# Design review: a nanobody against a Bacillaceae adenylyltransferase/cytidyltransferase

The target was an adenylyltransferase/cytidyltransferase family protein from Bacillaceae, possibly a single domain of it.

Target sequence: MNKIKTISQLKYIAEKEREKKHKIVLCHGCFDLLHIGHLRHLKAAKKFGDILIVTITKDEFVNKGKGRPAFTEKYRTEMLASLEIVDYVGINEWPSAVNSLYDIRPDYFVKGSDYRNRGEYTNPNIYKEEEVCANIGTIIKYTDELTSSSTKLINEYFTLQEI

Starting nanobody: QLQLVESGGGLVQPGGSLRLSCEASGFISGIGSVGWYRQAPGKQRELVAFITSRGRTLYADSVKGRFTISRDNAKNTVYLQMNSLRPEDTAIYYCAALALRDGPYRDYWGKGTPVTVSS

Predicted starting complex, target first:
């Protein structure tokens, strides 16, 4: 699929989309074990702009224990690229989104609400991303949709039906 | 060119105190957040304390209540006050700063200052 791009290609695409006066939205995350909460989050994020770019955490930077991620970065990008609402997908090549933010320069950087809470106590990368956004003029937004916690969504939906 | 120089390390007895300094020099307009990290032999580098450009702080659980990070933007210096030192605080301490002006954005690291806590 033509939607999967390198960070360098995403930089070029973003420059061209800005020339068309399009608003660019960036979402970043692991997106392992893709579920309805991810989809609702991305759908809400797309409403902020015209072009939705999603970058995923590279396999070596996923810090979720042995045996995670369940899907490789290749498979996670393929799954996201198959979503109609996602315009482009890339692999974030660094431990934080700082350089992807610098290269893409989105109008909006959109995060899920539980990601905010989970990262803000011990993860300096979240503060670095906030400082970069302020410096480049990117507006950070949070979705109010269904929580992004895989555990909470799986427990709620797996007691009723399987997806 | 941004350079970071740590100082203030050394040998100290348990219960003692040290004050580490991280001084940034060169063209530093746009210095953002700064962190102190440490690495003991055979272990991974870990975050000790972190301070944003606006003064928000966070600390590793192992040092809360004993260590204090602060910054003096006029001197382009970040301090780590280390009190009630324990043998497990023995490590090489590194400062790292996010440069916000000279893209691509990256962390700049000092060379480290050793701290030994030994009776």
């Amino acid at each position: 699929m033509n939607k999967i791009k390198t960070i360098s290609q995403l930089k070029y695409i973003a420059e061209k989309e800005r020339e068309k006066k399009h608003k660019i939205v960036l979402c970043h995350g692991c997106f392992d074990l893709l579920h309805i909460g991810h989809l609702r989050h991305l759908k809400a994020a797309k409403k902020f702009g015209d072009i939705l770019i999603v970058t995923i955490t590279k396999d070596e930077f996923v810090n979720k224990g042995k045996g995670r991620p369940a899907f490789t970065e290749k498979y996670r990008t393929e799954m996201l690229a198959s979503l109609e609402i996602v315009d482009y997908v890339g692999i974030n090549e660094w431990p934080s989104a700082v350089n992807s933010l610098y290269d893409i320069r989105p109008d909006y950087f959109v995060k899920g609400s539980d990601y905010r809470n989970r990262g803000e106590y011990t993860n300096p990368n979240i503060y670095k991303e906030e400082e970069v956004c302020a410096n480049i003029g990117t507006i950070i937004k949070y979705t109010d949709e269904l929580t992004s916690s895989s555990t909470k969504l799986i427990n709620e939906y797996f007691t009723l039906q399987e997806i | 060119q941004l350079q970071l120089v740590e100082s203030g390390g050394g040998l100290v007895q348990p219960g003692g105190s040290l004050r580490l300094s991280c001084e940034a020099s060169g063209f530093i307009s746009g210095i953002g957040s700064v962190g102190w990290y440490r690495q003991a032999p055979g272990k991974q580098r870990e975050l000790v304390a972190f301070i944003t450009s606006r003064g928000r702080t966070l600390y590793a659980d192992s040092v809360k209540g004993r260590f204090t990070i602060s910054r003096d933007n006029a001197k382009n210096t970040v301090y780590l006050q280390m009190n009630s030192l324990r043998p497990e605080d023995t490590a090489i301490y590194y400062c790292a700063a996010l440069a916000l002006r000279d893209g691509p954005y990256r962390d700049y690291w000092g060379k480290g200052t050793p701290v030994t806590v030994s009776s």

The site comprised two helical stretches of the target, one bearing Val98, Asn99 and Tyr102 and the other running from Pro124 to Asn135, plus the loop holding Tyr121 and Thr122. The nanobody's CDR2 lay across target Tyr127, Glu130 and Glu131, while CDR3 reached target Tyr102 and Lys128. Numbering is sequential along each chain and follows no antibody scheme. Every structure and binding outcome here came from prediction, and none was measured.

## CDR1 and CDR3 around target Lys128

The first mutant combined G32L and L98F and, from what the model said, likely enhanced binding. In CDR1, Gly32 had only grazed target Glu131, whereas leucine rested against it. In CDR3, Leu98 had met only target Lys128, and phenylalanine reached target Val98 and Val132 as well. Binder Thr52 gained a hydrogen bond to target Glu131 as binder Ser33 lost its backbone bond there. Larger nonpolar side chains plausibly filled space between the helices, though neither mutation could be credited alone. Both entered the working design.

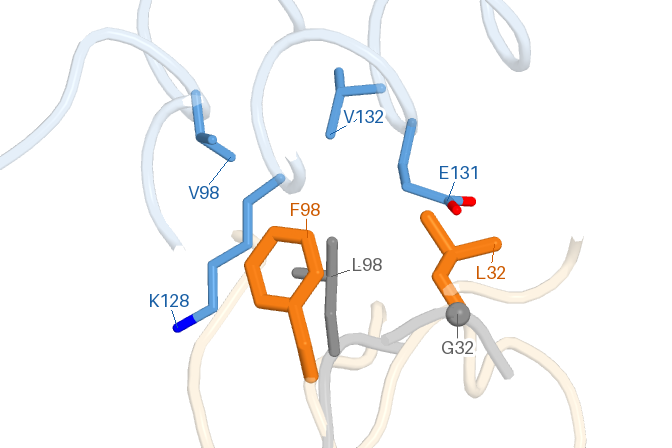
G32L and L98F beside target Val98, Lys128, Glu131 and Val132, with old side chains gray, new ones orange and target residues blue. In every panel, a dashed line is a polar contact in that particular model; only those that persist from model to model count as bonds in the text.

Predicted affinity following D107E, in CDR3, turned out far lower. Either acid formed a salt bridge with target Lys128, but binder Thr52 lost its hold on target Glu131, and binder Phe98 left target Val98. The extra methylene may have shifted this design's fit. Aspartate stayed.

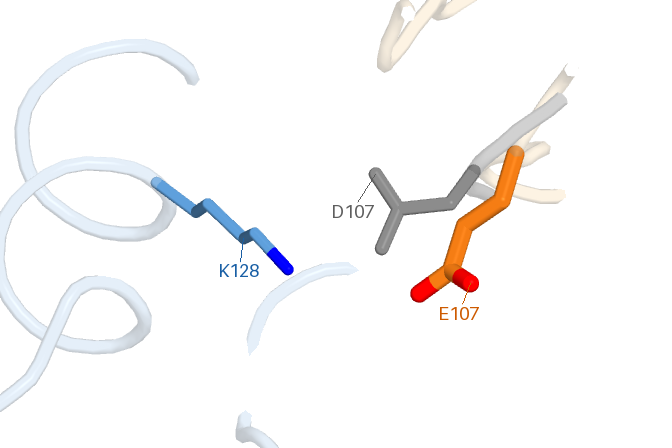
D107E beside target Lys128.

## The edges of the site

On this prediction, L58Q in CDR2 would make binding little different. Leucine had lain against target Glu120, Thr122, Pro124 and Tyr127. Glutamine kept target Thr122 and Tyr127 and hydrogen-bonded to the backbone of target Tyr121. A polar bond apparently made up for lost nonpolar contact, amid gains and losses elsewhere. The working design kept leucine.

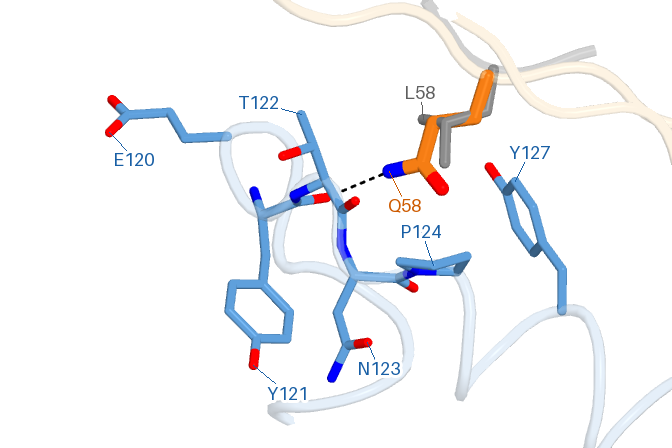
L58Q with target Glu120 through Pro124 and Tyr127.

The model indicated that I28T with P104L likely enhanced binding. Position 28 in CDR1 had no lasting contact with the target before or after. In CDR3, Pro104 had touched target Asn99, and leucine extended that contact to target Trp94. Covering the indole ring was a plausible source of the gain, although the mutations were not separated. Both were carried forward.

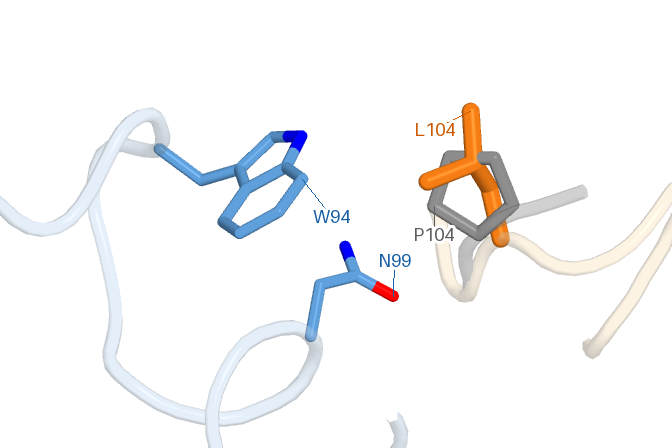
P104L beside target Trp94 and Asn99.

Computed affinity following L100V and L104Y, both in CDR3, turned out far lower. Binder Leu100 had leaned on target Tyr102, and the shorter valine made no stable contact. Tyrosine at 104 still met target Trp94 and Asn99. Lost reach at 100 was the more visible explanation, but the bulkier tyrosine could also have contributed. Both leucines were retained.

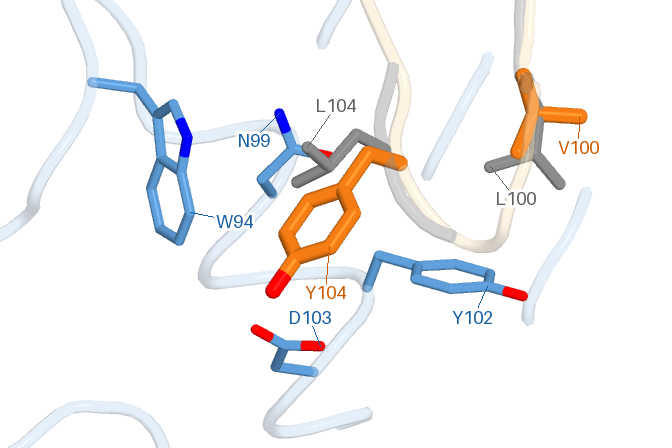
L100V and L104Y with target Trp94, Asn99, Tyr102 and Asp103.

## CDR2 along target Tyr127, Glu130 and Glu131

As predicted here, T52R would make binding weaker. Arginine kept threonine's contacts with target Tyr127 and Glu131 and added a salt bridge to target Glu130. However, binder Arg56 lost its own bridge to that glutamate and its contact with target Tyr127. The long cationic side chains may have crowded one another, so that the new bridge merely replaced the old. Threonine stayed.

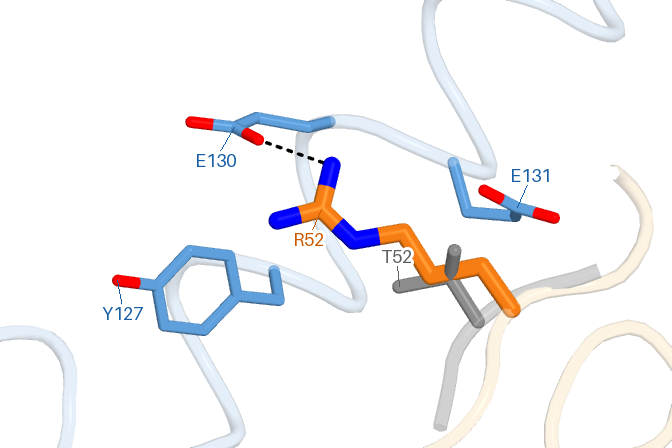
T52R beside target Tyr127, Glu130 and Glu131.

By the model's account, L32N with R56H likely had little effect on binding. Asparagine sat against target Glu131 as leucine had, while histidine gave up arginine's contact with target Tyr127 and its bridge to target Glu130. Binder Ser33 gained a hydrogen bond to target Glu131. Either the changes offset each other or the lost contacts mattered little. Neither mutation was kept.

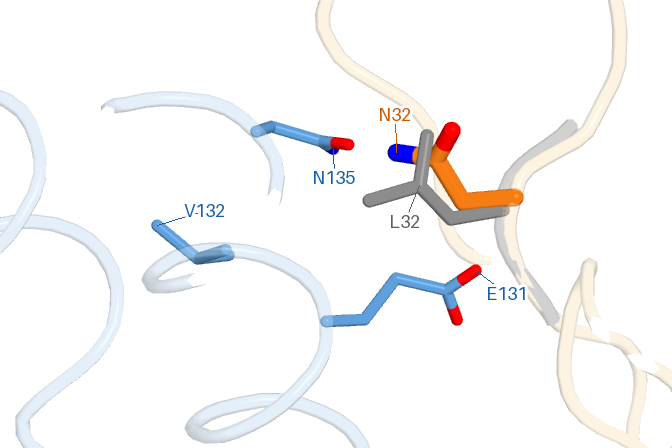
L32N with target Glu131, Val132 and Asn135.

Predicted affinity following R56K alone turned out essentially unchanged. Lysine stayed against target Tyr127 but formed no bridge to target Glu130, which suggested that this charge pair contributed little, as is common for exposed salt bridges. Arginine remained in the working design.

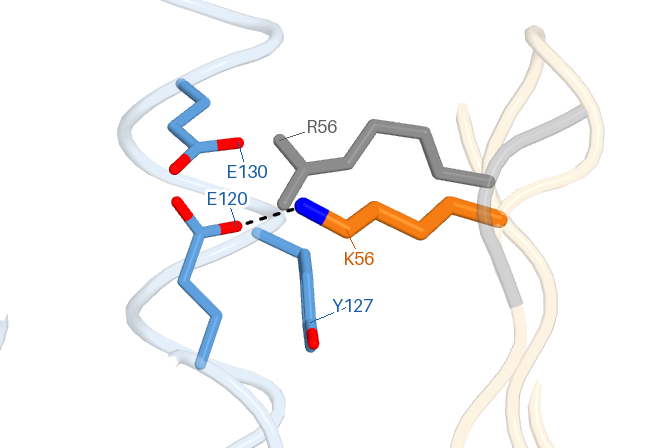
R56K with target Glu120, Tyr127 and Glu130.

R56T together with G103I would, on this prediction, make binding weaker. Threonine likewise kept target Tyr127 and lost target Glu130. In CDR3, Gly103 had brushed target Asn99 and Tyr102, and isoleucine brushed only the latter. Binder Leu58 also lost contact with target Tyr121. Since lysine had shed the same bridge without apparent cost, replacing a flexible glycine with a branched residue may have strained CDR3, but that mutation was not isolated. Both were dropped.

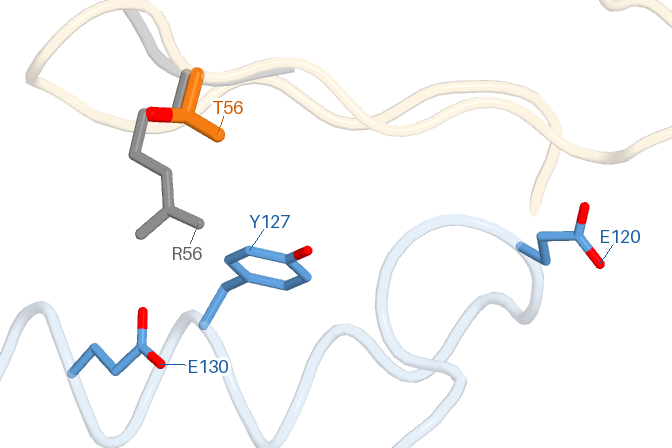
R56T with target Glu120, Tyr127 and Glu130.

## CDR3 from target Trp94 to Lys128

From what the model said, L104I likely left binding about the same. Isoleucine only skimmed target Trp94 and Asn99, where leucine had sat closely, while binder Thr52 regained its hydrogen bond to target Glu131. These shifts may have balanced out. Leucine was kept.

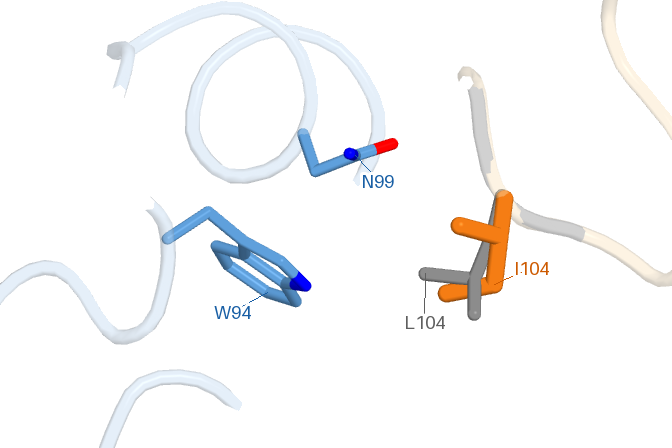
L104I beside target Trp94 and Asn99.

Modelled affinity following S33T and F98W turned out much lower. At CDR1 position 33, either residue made only glancing contact with target Lys128 and Glu131. Tryptophan met target Val98, Lys128 and Val132, just as phenylalanine had. Binder Tyr105 lost a hydrogen bond to target Asn135, and binder Lys64 gained a salt bridge to target Glu120. These contacts did not explain so large a drop, though added bulk may have crowded the interface. Neither mutation was adopted.

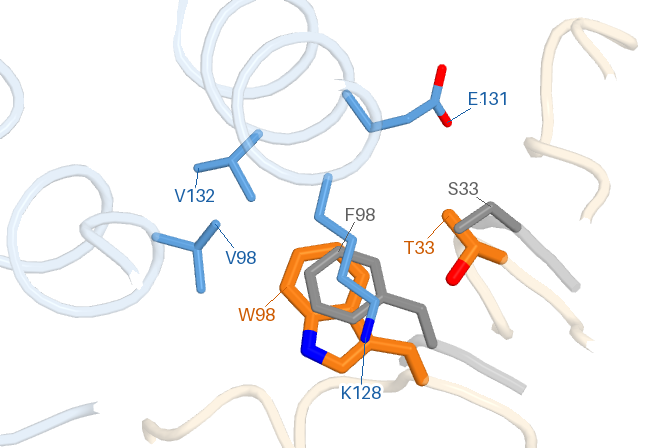
S33T and F98W with target Val98, Lys128, Glu131 and Val132.

D107E, tried again on a working design that now carried I28T and P104L, was predicted to make binding stronger. The salt bridge to target Lys128 persisted. Binder Leu32 gained contact with target Val132, and binder Arg54 settled against target Glu131 with a backbone hydrogen bond. Meanwhile binder Phe98 left target Val132, and binder Tyr105 lost its bond to target Asn135. The reversal suggested that the best length for this acid depended on how the surrounding loops sat. Glutamate was carried forward.

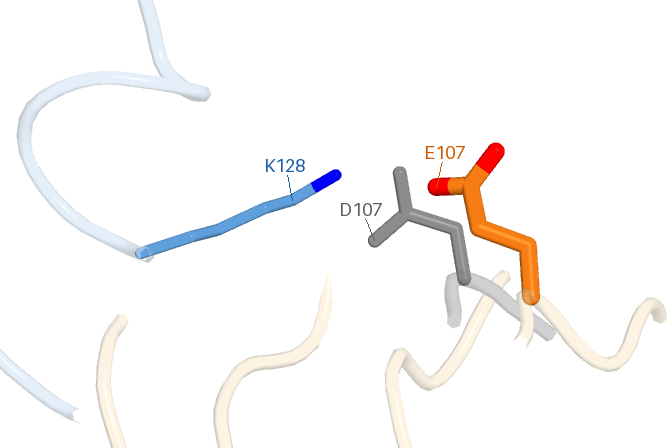
D107E beside target Lys128.

## Loop contacts along the target's Tyr127 to Asn135 helix

According to the model, L32E with R56W likely diminished binding greatly. Binder Leu32 had nestled among target Val98, Lys128, Glu131 and Val132, and binder Arg56 had engaged target Tyr127 and Glu130. The mutant could not be placed reliably on the target, so its contacts were unknown. A carboxylate among valines and beside another glutamate could be costly, but the tryptophan might share the blame. Both were discarded.

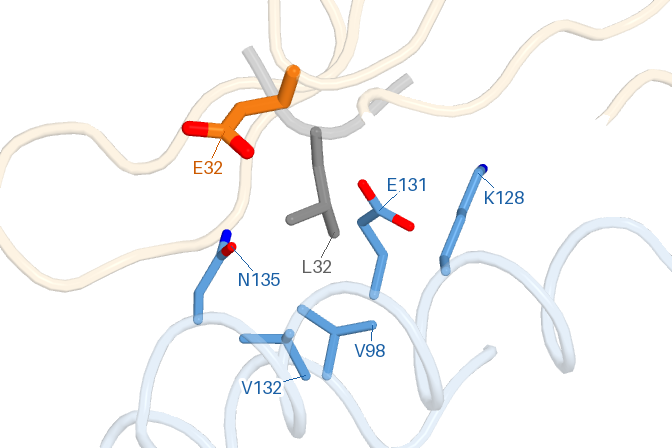
L32E, laid onto the earlier design's pose, with target Val98, Lys128, Glu131, Val132 and Asn135.

Expected affinity following L32I and R54K turned out lower. Isoleucine retained target Lys128 and Glu131 but lost target Val98 and Val132. In CDR2, Arg54 had held target Glu131 through a salt bridge and a backbone hydrogen bond, touched target Ala134 and hydrogen-bonded to target Asn135. Lysine merely lay against target Glu131. Leucine's shape, arginine's broad guanidinium group or both may have mattered, and both residues stayed.

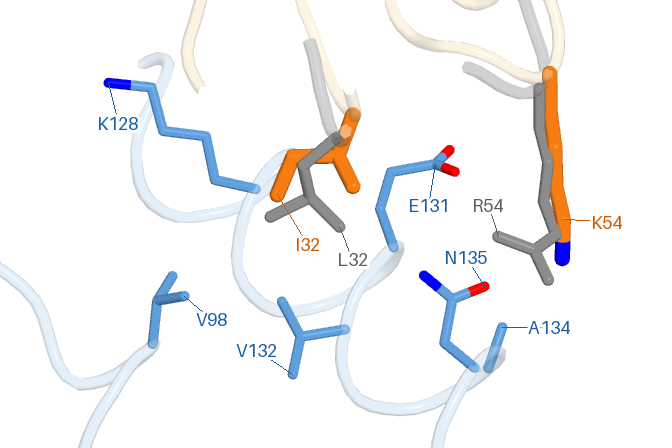
L32I and R54K with target Val98, Lys128, Glu131, Val132, Ala134 and Asn135.

On this prediction, R56S with L100N would make binding far weaker. Serine lost arginine's contacts with target Tyr127 and Glu130, and asparagine scarcely reached target Tyr102, which leucine had covered. Binder Leu32 also slipped from target Val132, and binder Arg54 loosened on target Glu131. Because a disengaged histidine at 56 had been tolerated in an earlier pair, the polar residue at 100 was the likelier cause, though unproven. Neither was kept.

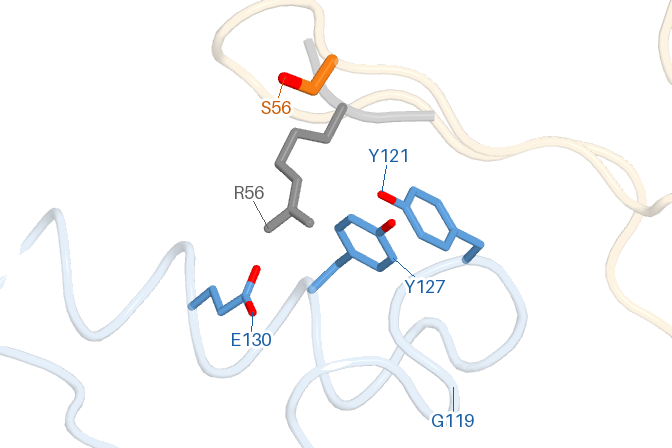
R56S with target Gly119, Tyr121, Tyr127 and Glu130.

## The whole interface

The best design carried I28T, G32L, L98F, P104L and D107E. It was predicted to bind far better than the starting nanobody, with a confidently modelled interface.

Final nanobody: QLQLVESGGGLVQPGGSLRLSCEASGFTSGILSVGWYRQAPGKQRELVAFITSRGRTLYADSVKGRFTISRDNAKNTVYLQMNSLRPEDTAIYYCAAFALRDGLYREYWGKGTPVTVSS

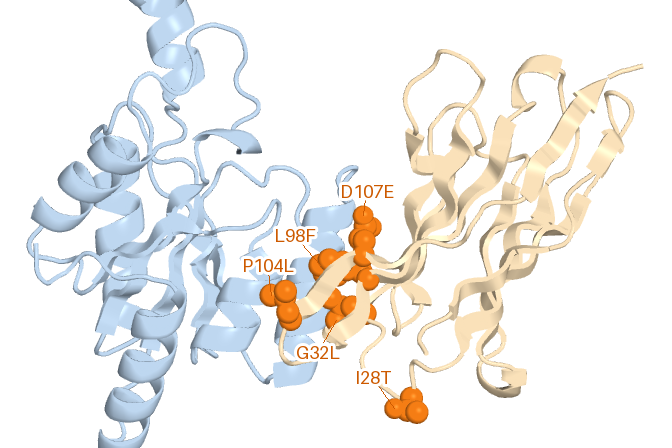
The final complex, with the target pale blue, the binder pale orange and side chains that differ from the start as orange spheres.

The predictions favored nonpolar side chains of fitting size across the helices: binder Leu32 and Phe98 near target Val98 and Lys128, binder Leu100 on target Tyr102, and leucine or isoleucine at 104 near target Trp94. Binder Leu47, Phe50 and Tyr105 supplied further contact but were never varied.

Among polar contacts, they favored binder Thr52 and Arg54 around target Glu131, alongside the unvaried binder Ser53, and an acid at 107 facing target Lys128. Glutamate was preferred there only once I28T and P104L were present. The edge was more forgiving, accepting lysine at binder position 56 and glutamine at 58.

The predictions disfavored arginine at binder position 52. On the weaker evidence of paired mutations, they also argued against a shorter or polar residue at 100, an acid at 32, lysine at 54, and extra bulk at 33, 98 or 103.